Mutating an antibody Fv against Sporomusa 8-oxo-dGTP diphosphatase

The starting design was an antibody Fv set against an 8-oxo-dGTP diphosphatase from Sporomusa. All structures and binding effects here were computed, not measured. Numbering runs sequentially along each chain.

Target: MKEVVAGLIKKNNKLLITRRTFPPELNGKWEFPGGKIEKNETPQQGLEREIFEELSMRVCAREHFMSVRHQHSRGPINLLFYWAEWVEGDAVLTDHDMFAWVDIHELNQYDLAPADAAVAQSLQIVSE

Starting Fv: VH: QVQLQQSRAELARPGASVKMSCKASGYGSSKATIQWVKQRPGQALEWIGYINKAVSYAKNNQKFKDKATLTADKSSSTAYMQLSSLTSDDSAVYYCARKLLVLVYWGQGTTLTVSS VL: DIVLTQSPAILSVTPGDSVSLSCRASQSDDDDFHWYQQRSHESPRLLITYVEYRMSGIPSRFSGNGSGTDFTLNINSVETEDFGMYFCQQDLFRRWTFGGGTKLEIK

Predicted complex (target, then binder):
């Protein structure tokens, strides 16, 4: 089963979300950024590398928050959501057309992809 | 608009070094990751490596680790590739490219001719 | 290291023929697989991204499919502008691998 890591990247008590343009069914949906894990990486290493490559930011990956199993057209995907702290750098978009730093309680104002919406709901519950 | 403008054609002797450039314009150009690709006449495209200008990080294909050195100048939004110890096998067109979203933008290519 | 093997190396056809170009990857499980066209003396042009998604401005006669290690570019009713080189490419963690190419030429 394919594993993808995503970061709950925290800066000044806000979380980073990015807006997708691809594939077409997810165009305009927001997500927590991340990517594929190389075979020789931990999820944390993969997250740090993907955020560095994708957004030109350095983050420090922390503990696992939750996982979401998603049925993709090319097979099942396990989405691993990890806490991370921003270290340095301003986001430079490559694979997304927008980004936002959002308070946890305002995440429901964004059209999140289904898995990310489930994570946002869990975040709001545990932060109360 | 995203554009990549490469430096002019080069003629060099065996054993010399050359440094070619790729100037990026458009959104995020000063911080973009630039890919480098080699193509000898009538041959396949070969990946050389990339440089992430935002954090000055380069990664080379192992085949080119002793041949190509990738650097960047953030202030001018320019990536550079230096080729050393030139041989006739280095005669090729060299492309730079940039992925932004699902689009891939290519420079026009820089032709290098290595002749004695 | 991933190796992409394209076949055939040369495909000679008459305009109007329909053709399929093959690319086999030495390792599977990556949908970050793309097709490029390159006409003489031009930079490569991205045709198909992520196996099957046609880029904006690419004619509908081009389509892509595949899974695992086997991928195909289809050209229905080849037109004279389609002659040139075709390369498959895999993008794995920002590292690019290209196939050896298929030359599509007029019979």
């Amino acid at each position: 089963m394919k594993e993808v890591v995503a970061g709950l990247i925290k800066k000044n008590n806000k979380l980073l979300i990015t807006r997708r343009t691809f594939p077409p069914e997810l165009n305009g949906k927001w997500e927590f950024p991340g990517g594929k894990i190389e075979k020789n990486e931990t999820p944390q290493q993969g997250l740090e590398r993907e955020i560095f490559e994708e957004l030109s930011m350095r983050v420090c990956a922390r503990e696992h928050f939750m996982s979401v199993r998603h049925q993709h057209s090319r097979g099942p995907i396990n989405l691993l959501f990890y806490w991370a702290e921003w270290v340095e750098g301003d986001a430079v978009l490559t694979d997304h057309d927008m980004f936002a730093w959002v308070d946890i309680h305002e995440l429901n104002q964004y059209d999140l992809a289904p898995a990310d919406a489930a994570v946002a709901q869990s975040l709001q519950i545990v932060s109360e | 608009q995203v554009q990549l403008q490469q430096s002019r054609a080069e003629l060099a002797r065996p054993g010399a070094s050359v440094k070619m450039s790729c100037k990026a314009s458009g959104y995020g150009s000063s911080k973009a990751t630039i890919q480098w690709v080699k193509q000898r006449p009538g041959q396949a495209l070969e990946w050389i490596g990339y440089i992430n200008k935002a954090v000055s990080y380069a990664k080379n294909n192992q085949k080119f680790k002793d041949k190509a050195t990738l650097t960047a100048d953030k202030s001018s939004s320019t990536a550079y590739m230096q080729l050393s110890s030139l041989t006739s096998d280095d005669s090729a067109v060299y492309y730079c490219a940039r992925k932004l979203l699902v689009l891939v933008y290519w420079g026009q290519g820089t032709t290098l001719t290595v002749s004695s | 290291d991933i190796v992409l093997t394209q076949s055939p190396a040369i495909l000679s056809v008459t305009p109007g023929d329909s053709v399929s170009l093959s690319c086999r990857a030495s390792q599977s499980d990556d949908d970050d697989f793309h097709w490029y066209q390159q006409r003489s003396h031009e930079s490569p042009r991205l045709l198909i991204t992520y196996v099957e998604y046609r880029m904006s401005g690419i004619p509908s006669r081009f389509s892509g499919n595949g899974s695992g290690t086997d991928f195909t570019l289809n050209i229905n009713s080849v037109e004279t502008e389609d002659f040139g080189m075709y390369f498959c490419q895999q993008d794995l963690f920002r590292r690019w691998t290209f196939g050896g190419g298929t030359k599509l030429e007029i019979k």

Heavy-chain CDR-H3 lay along the target loop holding Thr94 and Asp95, while CDR-H2 leaned on helical Phe52 and Glu53. Light-chain CDR-L1 faced the target's Lys36 and Arg74, CDR-L2 covered Phe22, and CDR-L3 reached Glu38 and Glu50. The incumbent below means the best design so far.

Round 1 paired heavy-chain Y57E with light-chain D32K. Tyr57 in CDR-H2 had rested on target Phe52, and Asp32 in CDR-L1 had grazed target Lys36. Against the incumbent, the pair likely lost heavily on binding. No reliable pose emerged, so there were no contacts to read. A carboxylate beside phenylalanine and a lysine beside lysine are both plausible culprits.

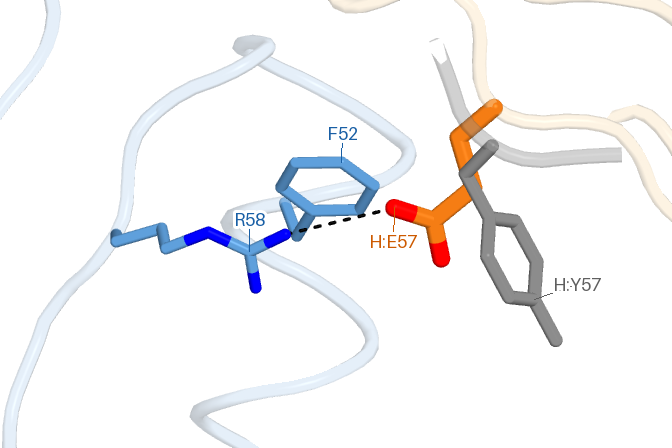
Heavy-chain Y57E near target Phe52 and Arg58, with the old side chain gray, the new one orange and target residues blue. These views use one predicted model apiece and draw its polar contacts as dashes; some don't hold up in repeat predictions, and the text doesn't count them.

Round 2 tried heavy-chain K53M, at a CDR-H2 position with no steady target contact. Basically, it pushed predicted binding upward, and it was kept. Met53 made no steady contact either. Elsewhere, heavy-chain Asn52 gained a hydrogen bond to target Ser56 and light-chain Arg94 a salt bridge to Glu54, while heavy-chain Tyr27 left Leu93. The benefit may have been indirect, through how the loop sat.

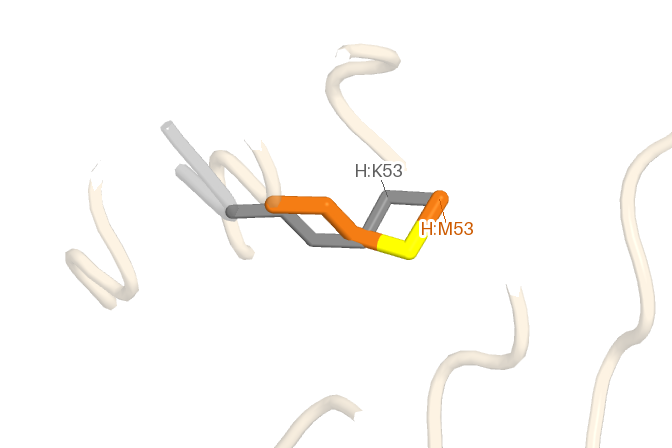
Heavy-chain K53M, with no target residue near enough to draw.

Round 3 made heavy-chain L101K in CDR-H3. Leu101 had nestled against target Asp95, His96 and Asp97, with a backbone-to-backbone hydrogen bond to Thr94. According to the prediction, the variant bound far worse than the incumbent. Lys101 kept that bond and reached Thr21, but lost His96 and formed no salt bridge with either aspartate. Despite the nearby acids, this spot seemed to suit leucine's compact, nonpolar shape.

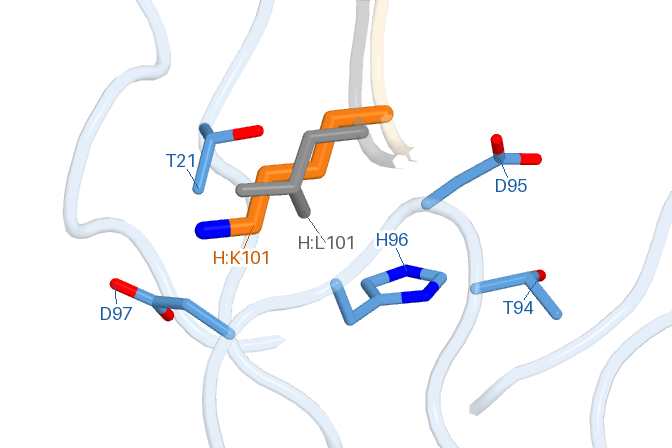
Heavy-chain L101K among target Thr21, Thr94, Asp95, His96 and Asp97.

Round 4 combined heavy-chain Y57W with light-chain D32Q. Tyr57 sat on target Phe52, and Asp32 by then had a salt bridge to Lys36. These mutations weakened modelled binding. Trp57 touched Phe52 and Glu53, but neutral Gln32 let go of Lys36, and light-chain Phe93 slipped off Ile37 and Glu38. The lost charge pair or the larger ring could have been responsible.

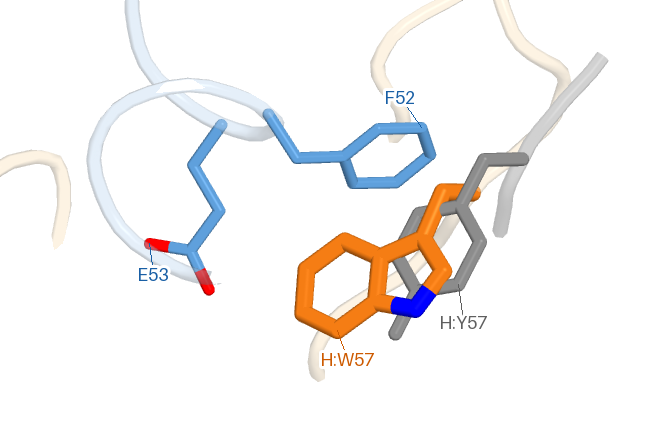
Heavy-chain Y57W beside target Phe52 and Glu53.

Round 5 brought heavy-chain L101F and light-chain Y50I. Leu101 lay along target residues Thr94 to Asp97, and Tyr50 in CDR-L2 touched Phe22. Against the incumbent, the combination likely lost by a wide margin. Phe101 retained the backbone bond and its neighbors, and Ile50 still met Phe22, so the contacts explained little. A poor fit for the rigid ring was possible, though neither mutation was isolated.

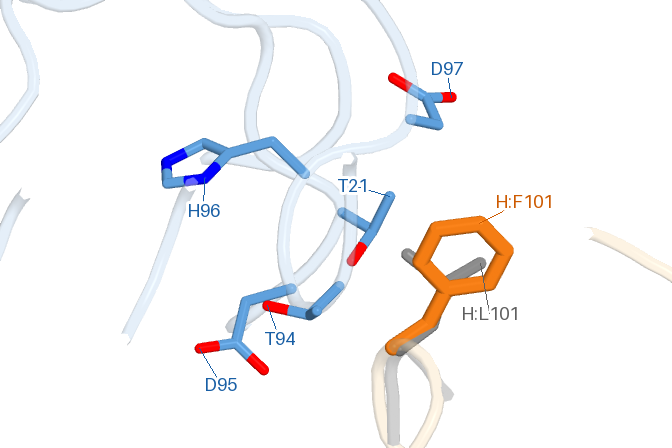
Heavy-chain L101F with target Thr21, Thr94, Asp95, His96 and Asp97.

Round 6 tested light-chain D31N in CDR-L1, where Asp31 lay against target Arg74. Basically, this pushed computed binding downward. Asn31 still touched Arg74. Since asparagine is nearly aspartate's shape without the charge, the likely cost was weaker attraction to this basic patch.

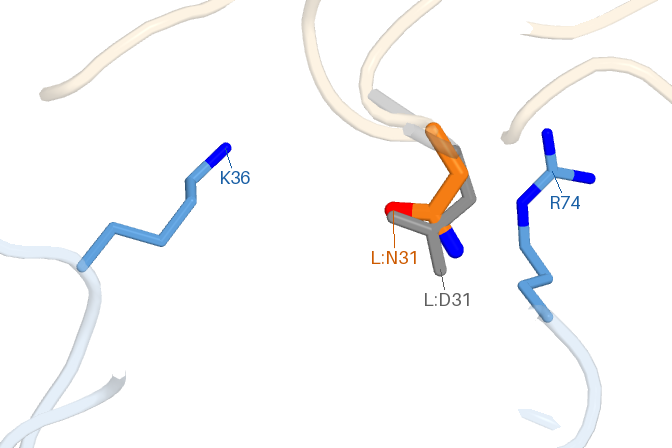
Light-chain D31N near target Lys36 and Arg74.

Round 7 was light-chain R94H in CDR-L3. Arg94 had formed salt bridges with target Glu50, Glu54 and Asp95. The prediction had this variant binding far worse than the incumbent. His94 touched Glu53 and Thr94 and hydrogen-bonded to the Glu53 backbone, but the salt bridges were gone. A shorter, mostly neutral side chain was probably a poor match for that acidic cluster.

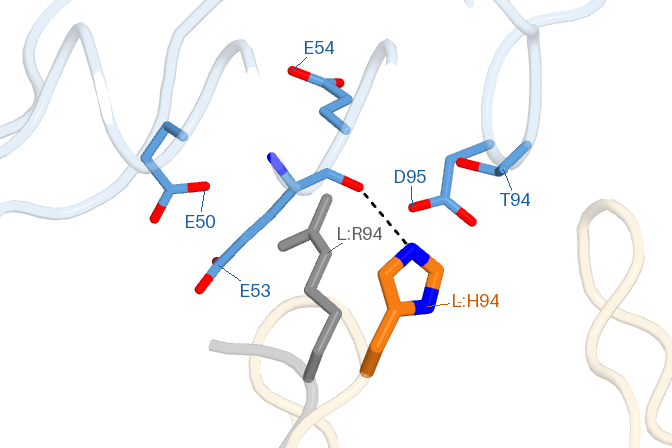
Light-chain R94H amid target Glu50, Glu53, Glu54, Thr94 and Asp95.

Round 8 joined heavy-chain G28N to light-chain F93H. Gly28 in CDR-H1 had no steady contact, while Phe93 in CDR-L3 lay against target Lys36, Ile37, Glu38 and Arg49. Together they strengthened predicted binding and were carried forward. Asn28 only brushed Val92. His93 gave up Ile37 but added hydrogen bonds to Arg49 and Glu50, which may have helped, although the credit could not be divided. Light-chain Arg94 lost its Glu54 bridge, as it had in rounds 3 through 6, so that bridge looked dispensable.

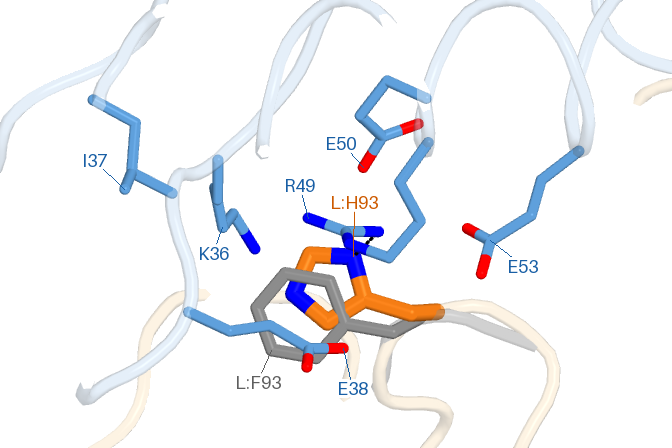
Light-chain F93H with target Lys36, Ile37, Glu38, Arg49, Glu50 and Glu53.

Round 9 made light-chain D32E and Y53R. Asp32 was just skimming target Lys36, and Tyr53 in CDR-L2 lay over Phe22 and Pro24. Against the incumbent, these likely lost a great deal of binding. The model found no trustworthy pose. Putting a charge on that nonpolar loop surface was one suspect, but the longer acid at light-chain 32 could not be cleared.

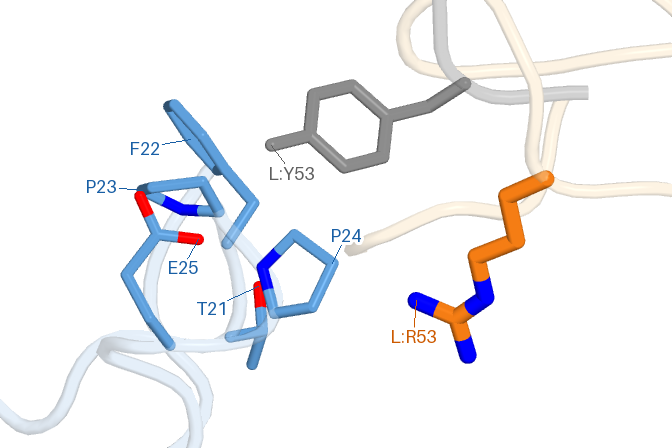
Light-chain Y53R by target Thr21, Phe22, Pro23, Pro24 and Glu25.

Round 10 tried light-chain D29Q and D31E in CDR-L1. Asp29 had a salt bridge to target Lys2, and Asp31 touched Arg74. Basically, predicted binding went nowhere, and the incumbent stayed. Gln29 disengaged, but Glu31 bridged to Lys2 and Lys36, and light-chain Asp30 also picked up Lys2. The loop's remaining acids apparently covered for the missing one.

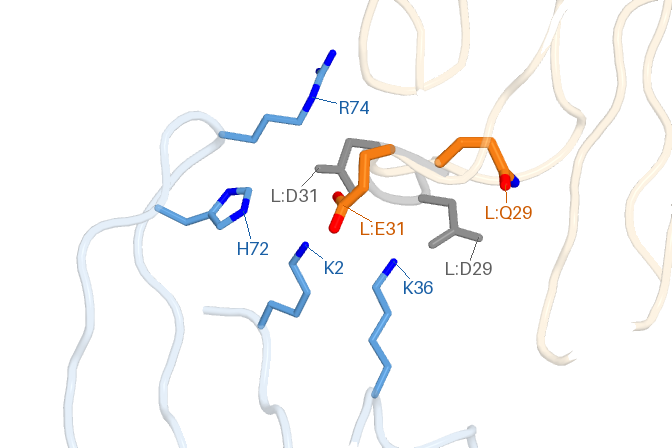
Light-chain D31E and D29Q near target Lys2, Lys36, His72 and Arg74.

Round 11 paired heavy-chain Y57G with light-chain V51T. Tyr57 rested on target Phe52, and Val51 in CDR-L2 had marginal contact with Arg74. According to the prediction, the variant bound far worse than the incumbent. Neither replacement held a steady contact. Stripping the ring from Phe52 seemed the likelier cause, as Val51 had been touching so little.

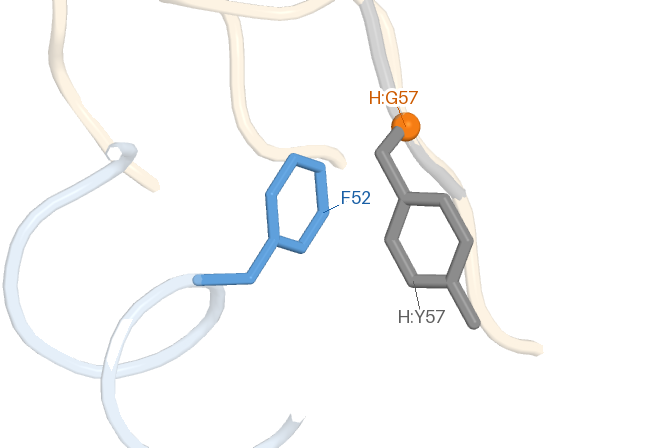
Heavy-chain Y57G opposite target Phe52.

Round 12 combined heavy-chain Y57W and light-chain R94H. Tyr57 met target Phe52, and Arg94 was bridged to Asp95. Modelled binding weakened sharply. Trp57 stayed on Phe52, while His94 again traded salt bridging for a hydrogen bond to the Glu53 backbone. Given round 7, the histidine could have accounted for the drop by itself.

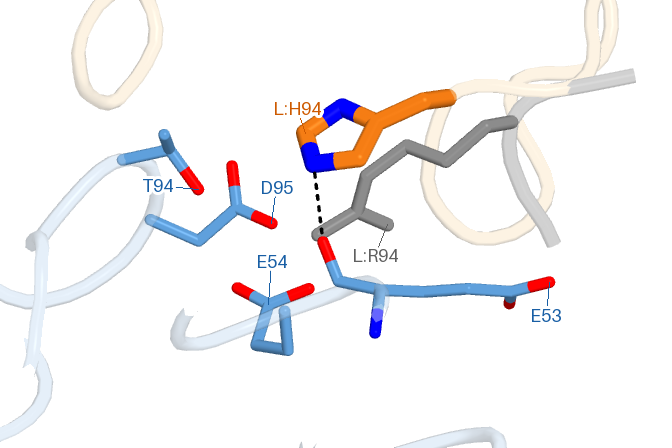
Light-chain R94H near target Glu53, Glu54, Thr94 and Asp95.

Round 13 made light-chain Y50G and Y53F. Both tyrosines touched target Phe22, and Tyr53 also touched Pro24. Against the incumbent, the pair likely tied and was not kept. Gly50 hardly reached Phe22, Phe53 preserved the Phe22 and Pro24 contacts, and light-chain Asp30 took over Arg74 from Asp31. This suggested that neither the Tyr50 ring nor the Tyr53 hydroxyl was essential.

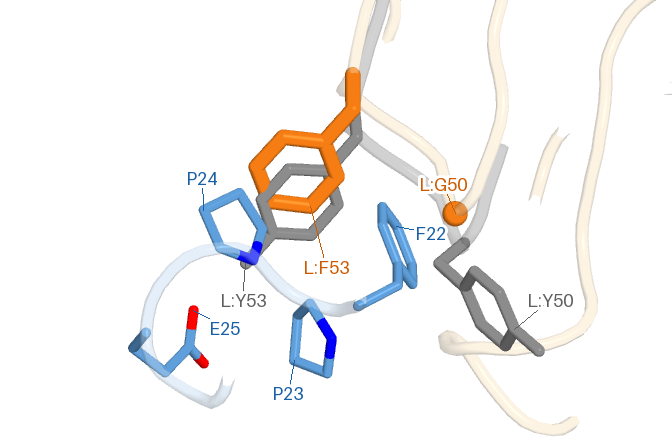
Light-chain Y53F and Y50G beside target Phe22, Pro23, Pro24 and Glu25.

Round 14 tested light-chain T49I and R94K. Framework Thr49 touched target Phe22, and Arg94 paired with Asp95. Basically, computed binding stayed level, leaving the incumbent in place. Ile49 still met Phe22, while Lys94 only grazed Glu53 and Thr94. Positive charge near the acids may have sufficed without a fixed salt bridge, unless Ile49 offset a loss.

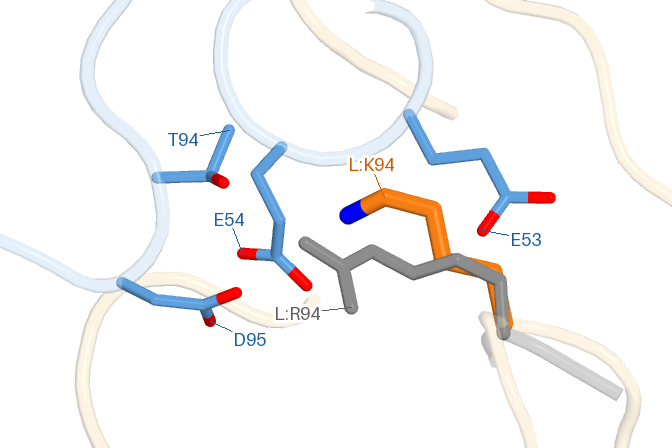
Light-chain R94K near target Glu53, Glu54, Thr94 and Asp95.

Round 15 put heavy-chain L103E with light-chain H93L. Leu103 in CDR-H3 had no steady contact. His93 touched target Lys36, Glu38 and Arg49 and hydrogen-bonded to Arg49 and Glu50. According to the prediction, this variant bound better than the incumbent, and it took over. Glu103 made no steady contact, and Leu93 kept only Glu38, so the histidine's hydrogen bonds were not required. Heavy-chain Lys59 and Lys99 gained salt bridges to Glu53 and Asp95 respectively, while light-chain Arg94 left Asp95 and came close to the like-charged Arg49. The rearranged charge pairs may explain the gain, but neither mutation was tested alone.

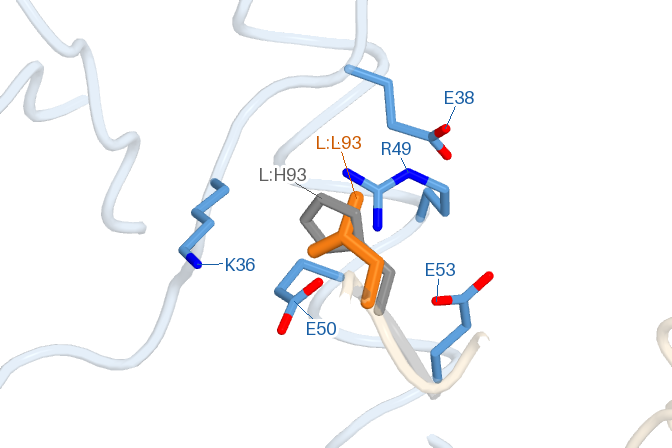
Light-chain H93L with target Lys36, Glu38, Arg49, Glu50 and Glu53.

That design was the overall best, carrying heavy-chain G28N, K53M and L103E plus light-chain F93L, reached by way of histidine. Its interface was modelled with confidence, and its predicted binding was far better than the start's.

Final Fv: VH: QVQLQQSRAELARPGASVKMSCKASGYNSSKATIQWVKQRPGQALEWIGYINMAVSYAKNNQKFKDKATLTADKSSSTAYMQLSSLTSDDSAVYYCARKLLVEVYWGQGTTLTVSS VL: DIVLTQSPAILSVTPGDSVSLSCRASQSDDDDFHWYQQRSHESPRLLITYVEYRMSGIPSRFSGNGSGTDFTLNINSVETEDFGMYFCQQDLLRRWTFGGGTKLEIK

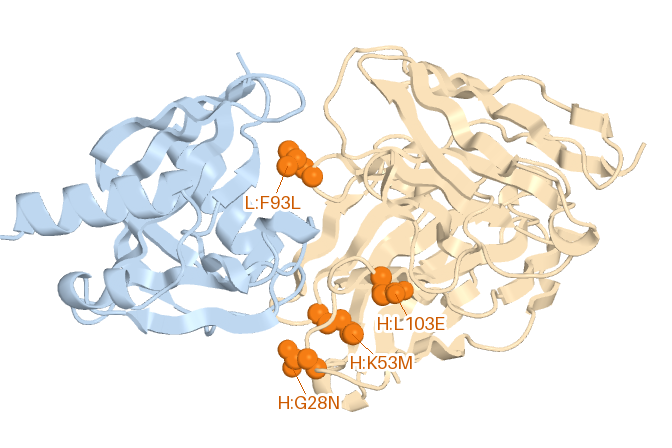
The final complex, with the target pale blue, the binder pale orange and side chains that differ from the start as orange spheres.

For this target, the predictions favored leucine at heavy-chain 101, backbone-bonded to target Thr94, and a positive side chain at light-chain 94 facing the acidic helix. They favored an acidic CDR-L1, particularly at light-chain 31, opposite target Lys2, Lys36 and Arg74. On evidence from paired mutations only, they also favored tyrosine at heavy-chain 57 against Phe52, an aromatic ring at light-chain 53 over Phe22 and Pro24, and aspartate at light-chain 32. The best model had heavy-chain Lys59 and Lys99 pairing with Glu53 and Asp95, while light-chain 50 and 93 appeared more forgiving. The clearest things to avoid were lysine at heavy-chain 101, histidine at light-chain 94 and asparagine at light-chain 31, each of which lowered predicted binding on its own.